# Mutating a nanobody against the RUFY3 RUN domain

The target is the RUN domain of human RUFY3. The site considered here spans several helices and neighbouring loops, with both charged and hydrophobic side chains.

Target sequence: DSDYAPLQQFFVVMEHCLKHGLKAKKTFLGQNKSFWGPLELVEKLVPEAAEITASVKDLPGLKTPVGRGRAWLRLALMQKKLSEYMKALINKKELLSEFYEPNALMMEEEGAIIAGLLVGLNVIDANFCMKGE

Starting nanobody sequence: QLQLVESGGGLVQPGGSLRLSCAASGFLFDYFGMAWVRQPHGKGLEYIATINDDGSRTWYSDSVKGRFTISRDNAKNTLYLQMNSLKPEDTAMYYCAKTYTRDYLGGEFDYKGQGTQVTVSS

This is the structural model for those sequences.
């Protein structure tokens, strides 16, 4: 149980970054915006992500945007694709500007906090693969 | 900079047909779902049809199902609504709306145009 605490903390920080600076204006029917929107569109940038996105949409008990966003992140991590998908998304600022205010962490040109989180995951994955994969 | 410009409204007799168009610009049109919503005079907005980003999925309200057809042309950044068998109850201002996501999740539309008036009267 304690072995998973750093991973839980990783998702708390990742979700915070993804929520930061989302345009606060509600939809014209009063619905709150969420980070599911940008994650759903990763497949436009990296077509193989369509499998994860379709899986999330097909889960019968998962109807809220926040729940879909959380499931998407976890599936991408389990498949060791999270870093690739997040890098593609961060590099497409034209798309991100549809969802985020200019001062959002996702809009930062350097993206240092998010990049640091993703580098940490890649180092862990690379060390695992070097053991004989 | 984002613009949704509706056209094609007008006066038509009951039983008639109209085709509405919506020219979109200022965003990645083929990344987002689109919708037609209408507002009868003095009443609230009613969602009547939605279409996802590539046009492969549609939804219609019961009030228009079988009579209206939503479509999109992503090469021309244009959304359409074919309205057949029009009734006086269809009289309303019709708005083109852009979703926040690729498909409809219960009111996640974040922009609408200025609207085009449809009046069904003898």
């Amino acid at each position: 149980d304690s072995d998973y605490a750093p991973l839980q903390q990783f998702f708390v920080v990742m979700e915070h970054c993804l929520k930061h600076g989302l345009k606060a204006k509600k939809t014209f029917l009063g619905q709150n915006k969420s980070f599911w929107g940008p994650l759903e569109l990763v497949e436009k940038l990296v077509p193989e992500a369509a499998e994860i996105t379709a899986s999330v949409k097909d889960l019968p008990g998962l109807k809220t945007p926040v729940g879909r966003g959380r499931a998407w992140l976890r599936l991408a991590l389990m498949q060791k694709k999270l870093s690739e998908y997040m890098k593609a998304l961060i590099n497409k600022k034209e798309l991100l500007s549809e969802f985020y205010e200019p001062n959002a962490l996702m809009m930062e040109e350097e993206g240092a906090i998010i990049a640091g989180l993703l580098v940490g995951l890649n180092v862990i994955d690379a060390n695992f693969c070097m053991k004989g994969e | 900079q984002l613009q949704l410009v509706e056209s094609g409204g007008g006066l038509v007799q009951p039983g008639g047909s109209l085709r509405l168009s919506c020219a979109a610009s200022g965003f990645l049109f083929d990344y987002f779902g689109m919708a037609w919503v209408r507002q009868p005079h003095g009443k609230g907005l009613e969602y009547i049809a939605t279409i996802n980003d590539d046009g492969s999925r549609t939804w219609y309200s019961d009030s228009v199902k079988g009579r209206f057809t939503i479509s999109r042309d992503n090469a021309k950044n244009t959304l359409y609504l074919q309205m057949n068998s029009l009734k006086p109850e269809d009289t309303a201002m019709y708005y083109c709306a852009k979703t926040y996501t690729r498909d409809y999740l219960g009111g996640e539309f974040d922009y609408k145009g200025q609207g085009t008036q449809v009046t069904v009267s003898s």

Residues are numbered sequentially along each chain, without an antibody numbering scheme, and all mutations are in the binder. Every structure and binding outcome below is a computed estimate, and none has been measured.

## Tyr100→Asn and Gly106→Asp

Problem: With Tyr100→Asn and Gly106→Asp, does the binder become less sticky toward the target?

Solution: No, it is predicted to be about equally sticky. Neither the start nor this more polar mutant can be placed reliably on the target, so there are no contacts to compare. The start remains the running best.

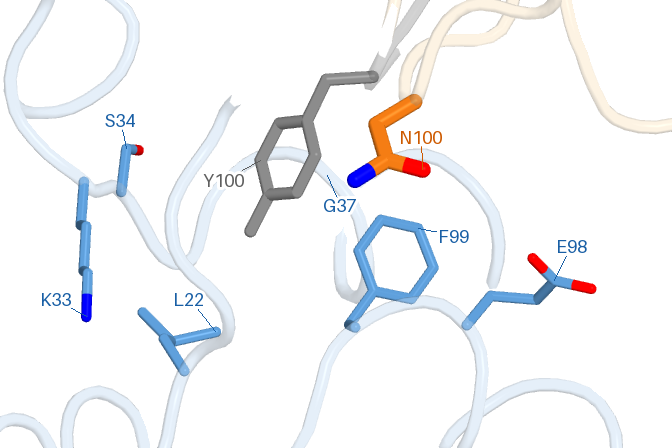
Tyr100→Asn, with the old side chain gray, the new one orange, and target residues including Lys33, Glu98 and Phe99 blue. These views use one predicted model apiece and draw its polar contacts as dashes; only those that persist from model to model count as bonds in the text.

## Tyr100→Trp, Asp103→Trp and Phe109→Ile

Problem: In which direction do these mutations shift affinity?

Solution: Downward; predicted affinity drops. Even with two new tryptophans, the binder has no dependable docking position, leaving the decline unexplained. The mutant is discarded.

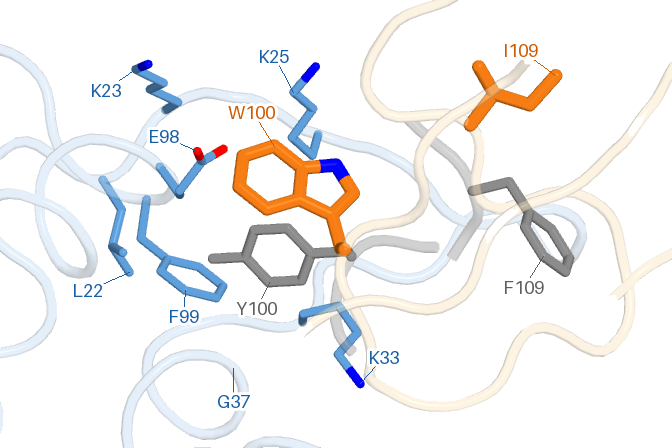
Tyr100→Trp and Phe109→Ile, shown with target Lys25, Lys33 and Phe99.

## Tyr31→Phe, Tyr100→Gly and Arg102→Ser

Problem: How would this trio change engagement with the target?

Solution: It strengthens predicted engagement, and a credible pose emerges. Binder Phe31, lacking tyrosine's hydroxyl, rests against target Lys44, Leu45 and Leu95, a largely greasy patch suited to a plain ring. Binder Ser102 hydrogen-bonds to target Glu40 through both backbone and side chain, while Gly100 makes little contact. No single mutation can take the credit, and all three enter the running best.

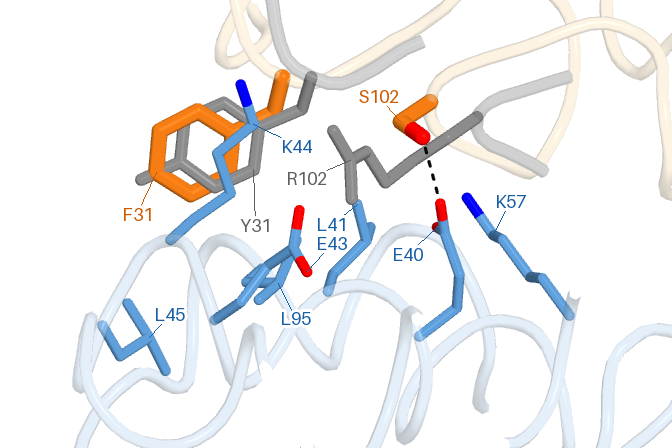
Arg102→Ser and Tyr31→Phe, with target Glu40, Lys44, Leu45 and Leu95.

## Gly100→Tyr and Leu105→Arg

Problem: Do Gly100→Tyr and Leu105→Arg confer improved recognition of the target?

Solution: Yes, predicted recognition improves. The restored Tyr100 lies against target Thr27, Lys33, Gly37 and Phe99, a surface glycine hardly reaches. Binder Arg105 keeps leucine's contact with target Lys57, despite their shared positive charge, and adds a salt bridge to target Asp58. These gains may outweigh losses elsewhere, including binder Lys98's bridge to target Glu98. Both mutations are carried forward.

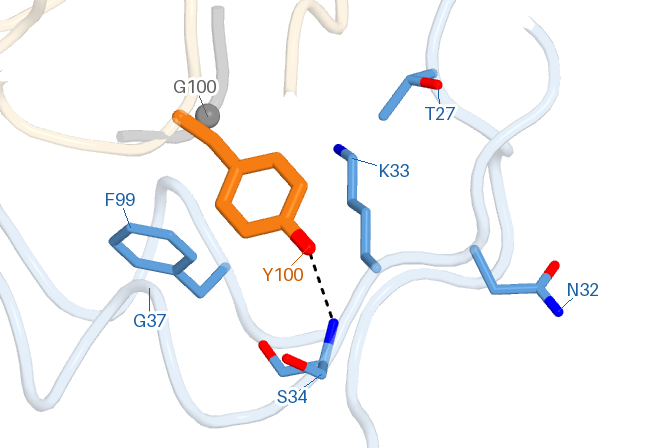
Gly100→Tyr, with target Thr27, Lys33, Gly37 and Phe99.

## Phe31→Met, Phe32→Trp and Gly107→His

Problem: Does this mutant become less sticky toward the target?

Solution: Yes, it is predicted to be far less sticky, and its placement becomes uncertain. In the running best, which stands, Phe32 sits against target Leu41, Glu98 and Phe99, beside Phe31's patch. Reshaping both side chains may spoil that fit, although the new histidine could also contribute.

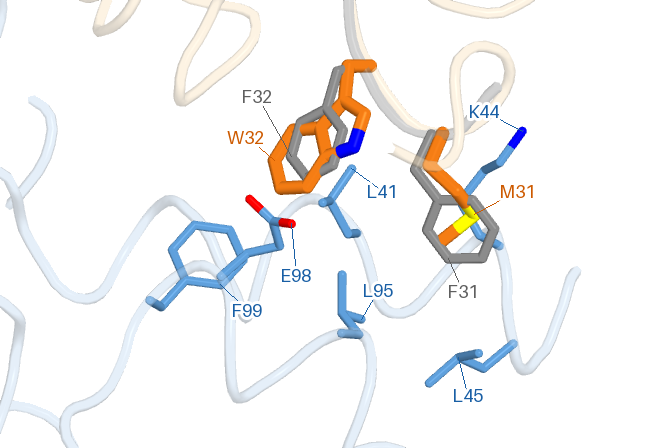
Phe32→Trp and Phe31→Met, with target Leu41, Leu45, Leu95 and Phe99.

## Tyr100→Asp, Thr101→Ser and Phe109→Tyr

Problem: Which way does affinity move with these mutations?

Solution: Neither way; predicted affinity is about unchanged. Binder Asp100 trades some packing for salt bridges to target Lys26 and Lys33. Binder Ser101 gains a hydrogen bond to target Glu40 as Ser102 loses its bonds there, and the ring at 109 moves from target Phe28 to Leu29. The exchanges appear to cancel, and none is kept.

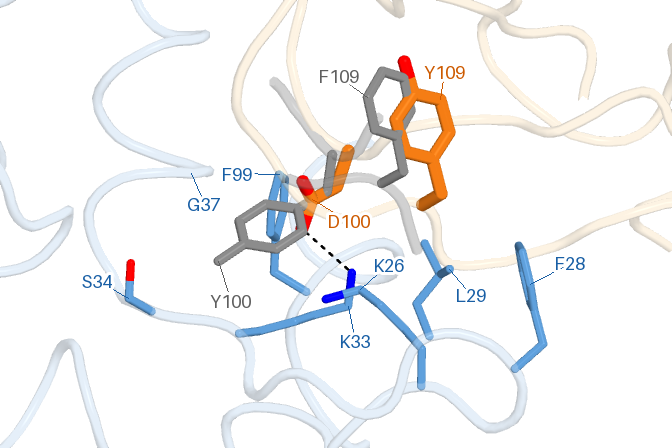
Tyr100→Asp and Phe109→Tyr, with target Lys26, Phe28, Leu29 and Lys33.

## Leu28→Tyr, Phe31→Thr and Phe32→Asn

Problem: What would these mutations do to engagement?

Solution: They greatly weaken predicted engagement, leaving no trustworthy pose. In the running best, Leu28 contacts target Glu94 and Leu95, extending the hydrophobic surface of the two phenylalanines. Small polar replacements for those rings probably cover the target's leucines poorly, and tyrosine may not fit at 28. The mutant is dropped.

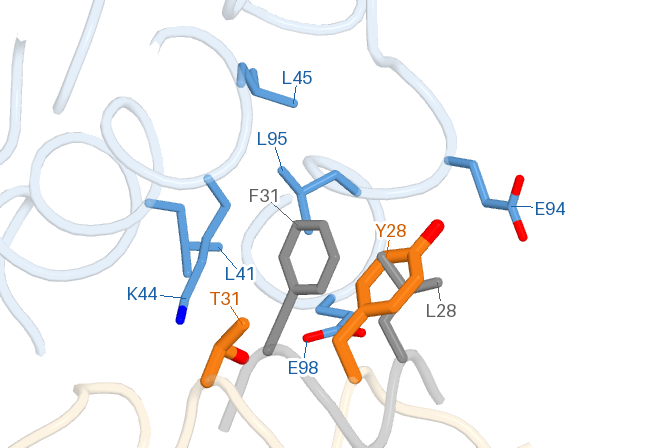
Leu28→Tyr and Phe31→Thr, with target Lys44, Leu45, Glu94 and Leu95.

## Tyr100→Leu, Asp103→Lys and Gly107→Asn

Problem: Does this combination improve recognition?

Solution: No; predicted recognition is essentially unaffected. Binder Leu100 still touches target Lys33 and Phe99, Lys103 reaches target Glu43, and Asn107 forms a backbone hydrogen bond with target Gln31. Binder Ser102 loses its bonds to target Glu40, perhaps offsetting the additions. The running best stays.

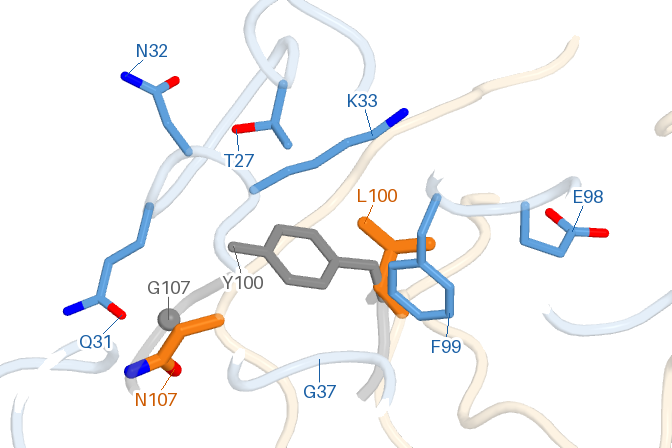
Tyr100→Leu and Gly107→Asn, with target Gln31, Lys33 and Phe99.

## Phe31→Trp and Arg105→Trp

Problem: With Phe31→Trp and Arg105→Trp, is the binder less sticky?

Solution: Yes, it is computed to be much less sticky, with no reliable pose. Tryptophan at 105 cannot reproduce arginine's salt bridge to target Asp58, and both mutations introduce bulky rings. This mutant alone cannot show which matters, and neither is kept.

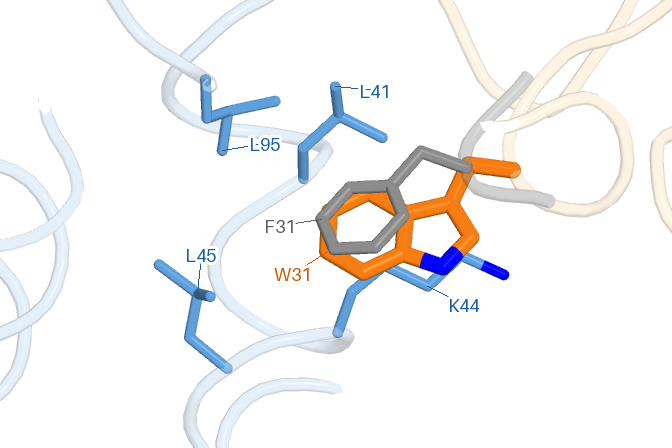
Phe31→Trp, with target Leu41, Lys44, Leu45 and Leu95.

## Phe32→Trp and Thr101→Lys

Problem: In which direction do Phe32→Trp and Thr101→Lys shift affinity?

Solution: Downward; predicted affinity falls steeply, and the docking becomes uncertain. Binder Thr101 lies against target Glu40, where lysine might seem a good charge match, though it is much longer. Both mutants carrying Trp32 fare badly, suggesting limited room beside target Leu41 and Phe99, but neither isolates it. The running best stands.

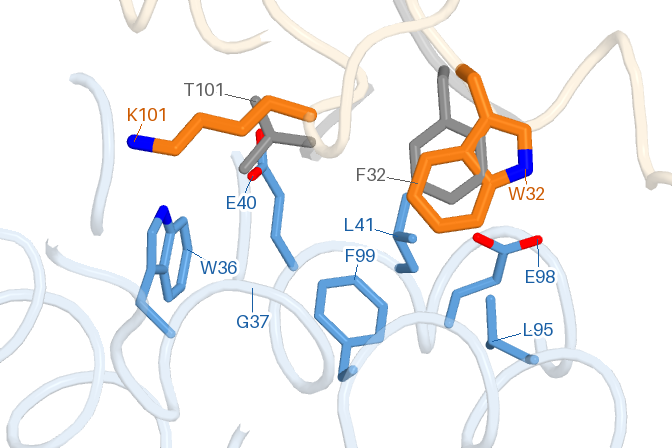
Phe32→Trp and Thr101→Lys, with target Glu40, Leu41 and Phe99.

## Phe32→Ala, Asp53→Gln and Asp110→Leu

Problem: How would these mutations alter engagement?

Solution: They sharply weaken predicted engagement, and no convincing pose remains. Alanine removes the ring at 32, while the other mutations remove the charges pairing binder Asp53 with target Lys44 and binder Asp110 with target Lys33. Any of these losses could contribute. The mutant is set aside.

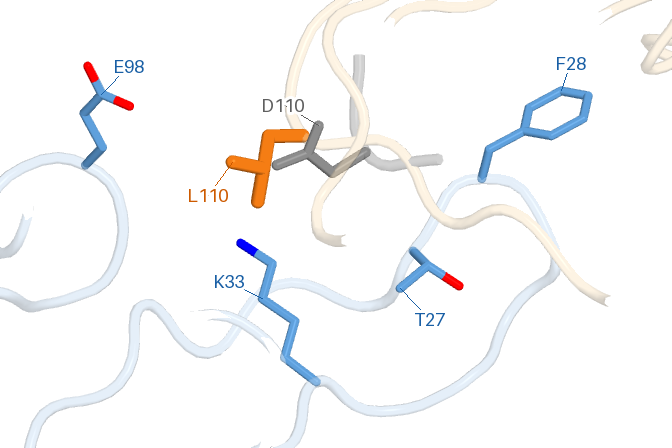
Asp110→Leu, with target Thr27, Phe28 and Lys33.

## Gly26→Tyr, Phe27→Lys and Asp110→Tyr

Problem: Do these mutations confer improved recognition?

Solution: Yes, modelled recognition improves. Whereas binder Phe27 only grazes target Glu98, Lys27 hydrogen-bonds to it through the backbone and lies against target Glu94; a positive side chain plausibly suits this acidic stretch. Binder Tyr110 gives up aspartate's bridge to target Lys33 and leans on target Lys26, while binder Tyr111 gains contact with target Phe28. Binder Tyr26 hardly touches the target. All three mutations join the running best.

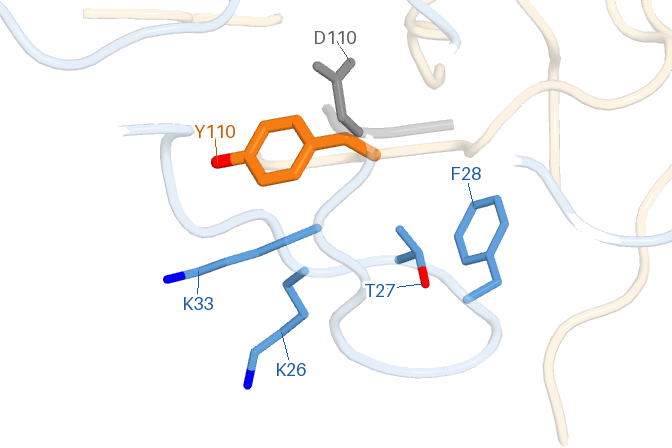
Asp110→Tyr, with target Lys26, Thr27, Phe28 and Lys33.

## Phe31→Glu and Tyr110→Asp

Problem: Do Phe31→Glu and Tyr110→Asp make the binder less sticky?

Solution: Yes, it is predicted to be less sticky. Binder Glu31 forms a salt bridge with target Lys44 but loses the ring's contact with target Leu95, and Asp110 finds no steady partner. The pose shifts, and binder Leu28 lets go of target Glu94 and Leu95. New charge pairs apparently fail to repay the lost packing. Neither mutation is kept.

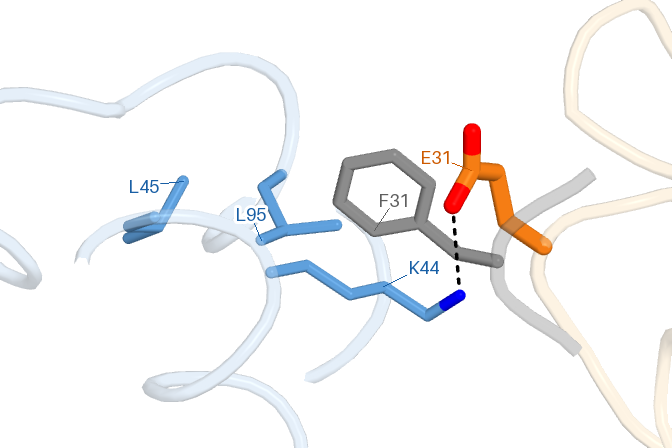
Phe31→Glu, with target Lys44, Leu45 and Leu95.

## Lys27→Phe and Tyr110→Asp

Problem: Which way do Lys27→Phe and Tyr110→Asp move affinity?

Solution: Downward; predicted affinity drops a long way. Binder positions 27 and 28 both lose contact with target Glu94, while Asp110 leaves target Lys26 for a salt bridge with target Lys25. Since binder Tyr26 is still present, the earlier gain probably depends on Lys27, Tyr110 or both. The running best retains them.

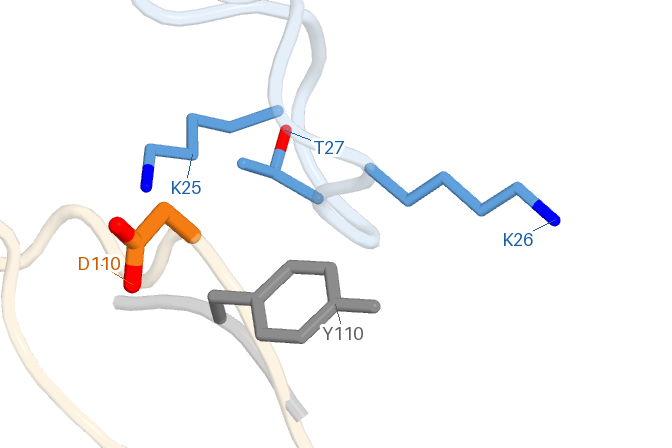
Tyr110→Asp, with target Lys25, Lys26 and Thr27.

## Tyr26→Gly, Tyr100→Asp and Phe109→Tyr

Problem: How would engagement respond to these mutations?

Solution: Predicted engagement stays about level, although the pose shifts. Binder Asp100 holds on to target Phe99 and hydrogen-bonds to target Asn32. Binder Tyr109 leaves target Phe28 for target Asn32, Ser34 and Pro65, hydrogen-bonding to the serine. Binder Gly26 makes no lasting contact, and the ring there seems dispensable in this combination. The running best is unchanged.

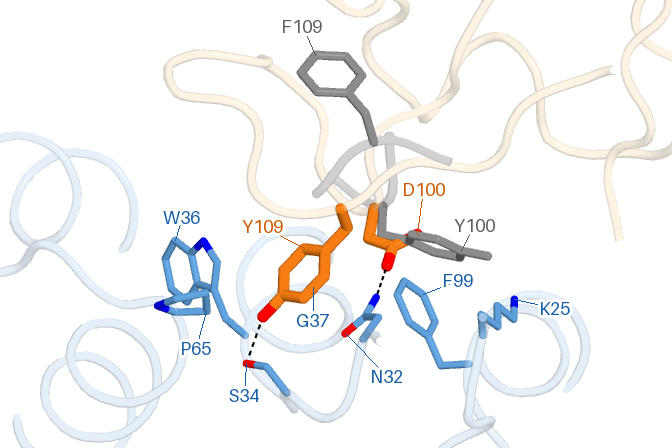
Phe109→Tyr and Tyr100→Asp, with target Asn32, Ser34, Pro65 and Phe99.

## Asp30→Gln, Asp53→Gln and Thr101→Trp

Problem: Does this mutant recognize the target better?

Solution: No, predicted recognition is far worse, and the binder cannot be placed with confidence. In the running best, target Lys44 is held by the backbone of binder Asp30 and the charge of binder Asp53. Neutralizing the aspartates may loosen that grip, or tryptophan may crowd target Glu40 where threonine fits. The mutant is discarded.

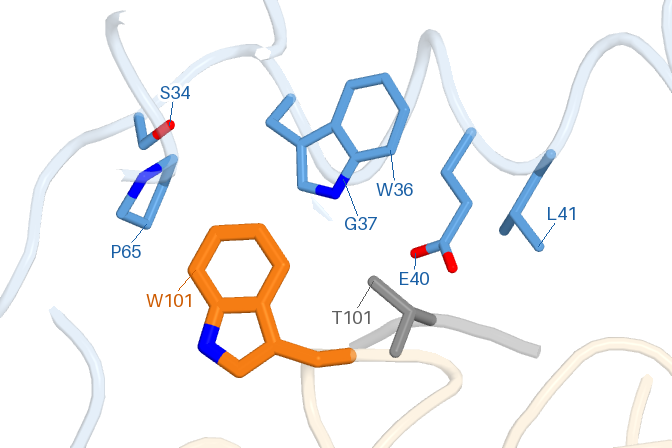
Thr101→Trp, with target Trp36, Gly37, Glu40 and Leu41.

## Phe31→Trp and Gly106→Glu

Problem: With Phe31→Trp and Gly106→Glu, does the binder become less sticky?

Solution: No, it is expected to be about as sticky. Binder Trp31 covers target Lys44, Leu45 and Leu95, and Glu106 replaces a backbone hydrogen bond to target Arg68 with a salt bridge. Binder Asp30 and Asp53 lose some contact with target Lys44. Tryptophan can evidently fit at 31, hinting that Arg105→Trp drives the earlier decline, although the surrounding sequence differs. Neither mutation is adopted.

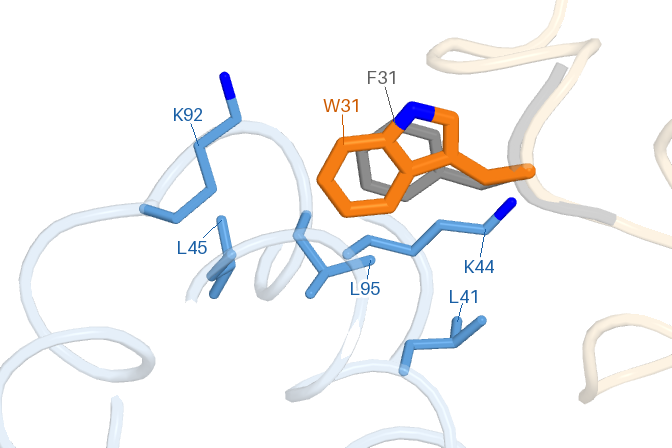
Phe31→Trp, with target Lys44, Leu45, Lys92 and Leu95.

## Phe31→Tyr, Thr101→Ser and Phe109→Tyr

Problem: In which direction does this combination shift affinity?

Solution: Neither direction; predicted affinity is about the same. Binder Tyr31 preserves contact with target Lys44 and Leu95, and Tyr109 with target Phe28, so the added hydroxyls appear tolerated. Binder Ser101 again takes over from Ser102 in hydrogen-bonding to target Glu40. The running best stays.

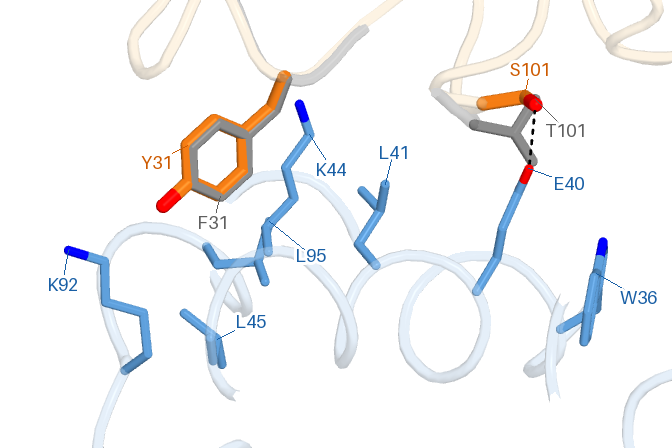
Phe31→Tyr and Thr101→Ser, with target Glu40, Lys44 and Leu95.

## The final design and what the target wants

The overall best carries Gly26→Tyr, Phe27→Lys, Tyr31→Phe, Arg102→Ser, Leu105→Arg and Asp110→Tyr. It is predicted to bind far better than the start, with moderate confidence in the modelled interface.

Final sequence: QLQLVESGGGLVQPGGSLRLSCAASYKLFDFFGMAWVRQPHGKGLEYIATINDDGSRTWYSDSVKGRFTISRDNAKNTLYLQMNSLKPEDTAMYYCAKTYTSDYRGGEFYYKGQGTQVTVSS

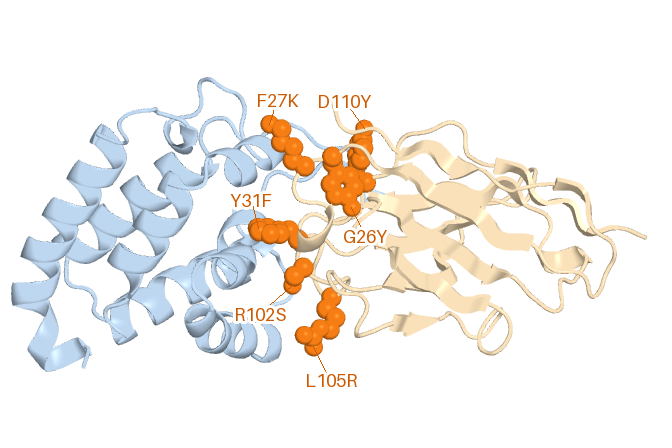
The final complex, with the target pale blue, the binder pale orange, and side chains that differ from the start as orange spheres.

The predictions favor hydrophobic side chains at binder positions 28, 31 and 32, covering target Leu41, Leu95 and Phe99. Position 31 can accommodate phenylalanine, tyrosine or tryptophan, whereas every mutant replacing Phe32 fares far worse. Around this core they favor complementary charge, with binder Lys27 near target Glu94 and binder Asp53 paired with target Lys44.

In the binder's long loop, they favor small hydroxyl-bearing residues at 101 and 102 facing target Glu40, and aromatic rings at 109 to 111 against target Lys26 and Phe28. Arg105 is worth retaining, while position 100 accepts tyrosine, leucine or aspartate.

Because the mutations come in groups, the warnings are inferences: avoid non-aromatic residues at 31, resizing 32, neutralizing 53, large side chains at 101, tryptophan at 105, and giving up hydrophobic packing merely to gain a salt bridge.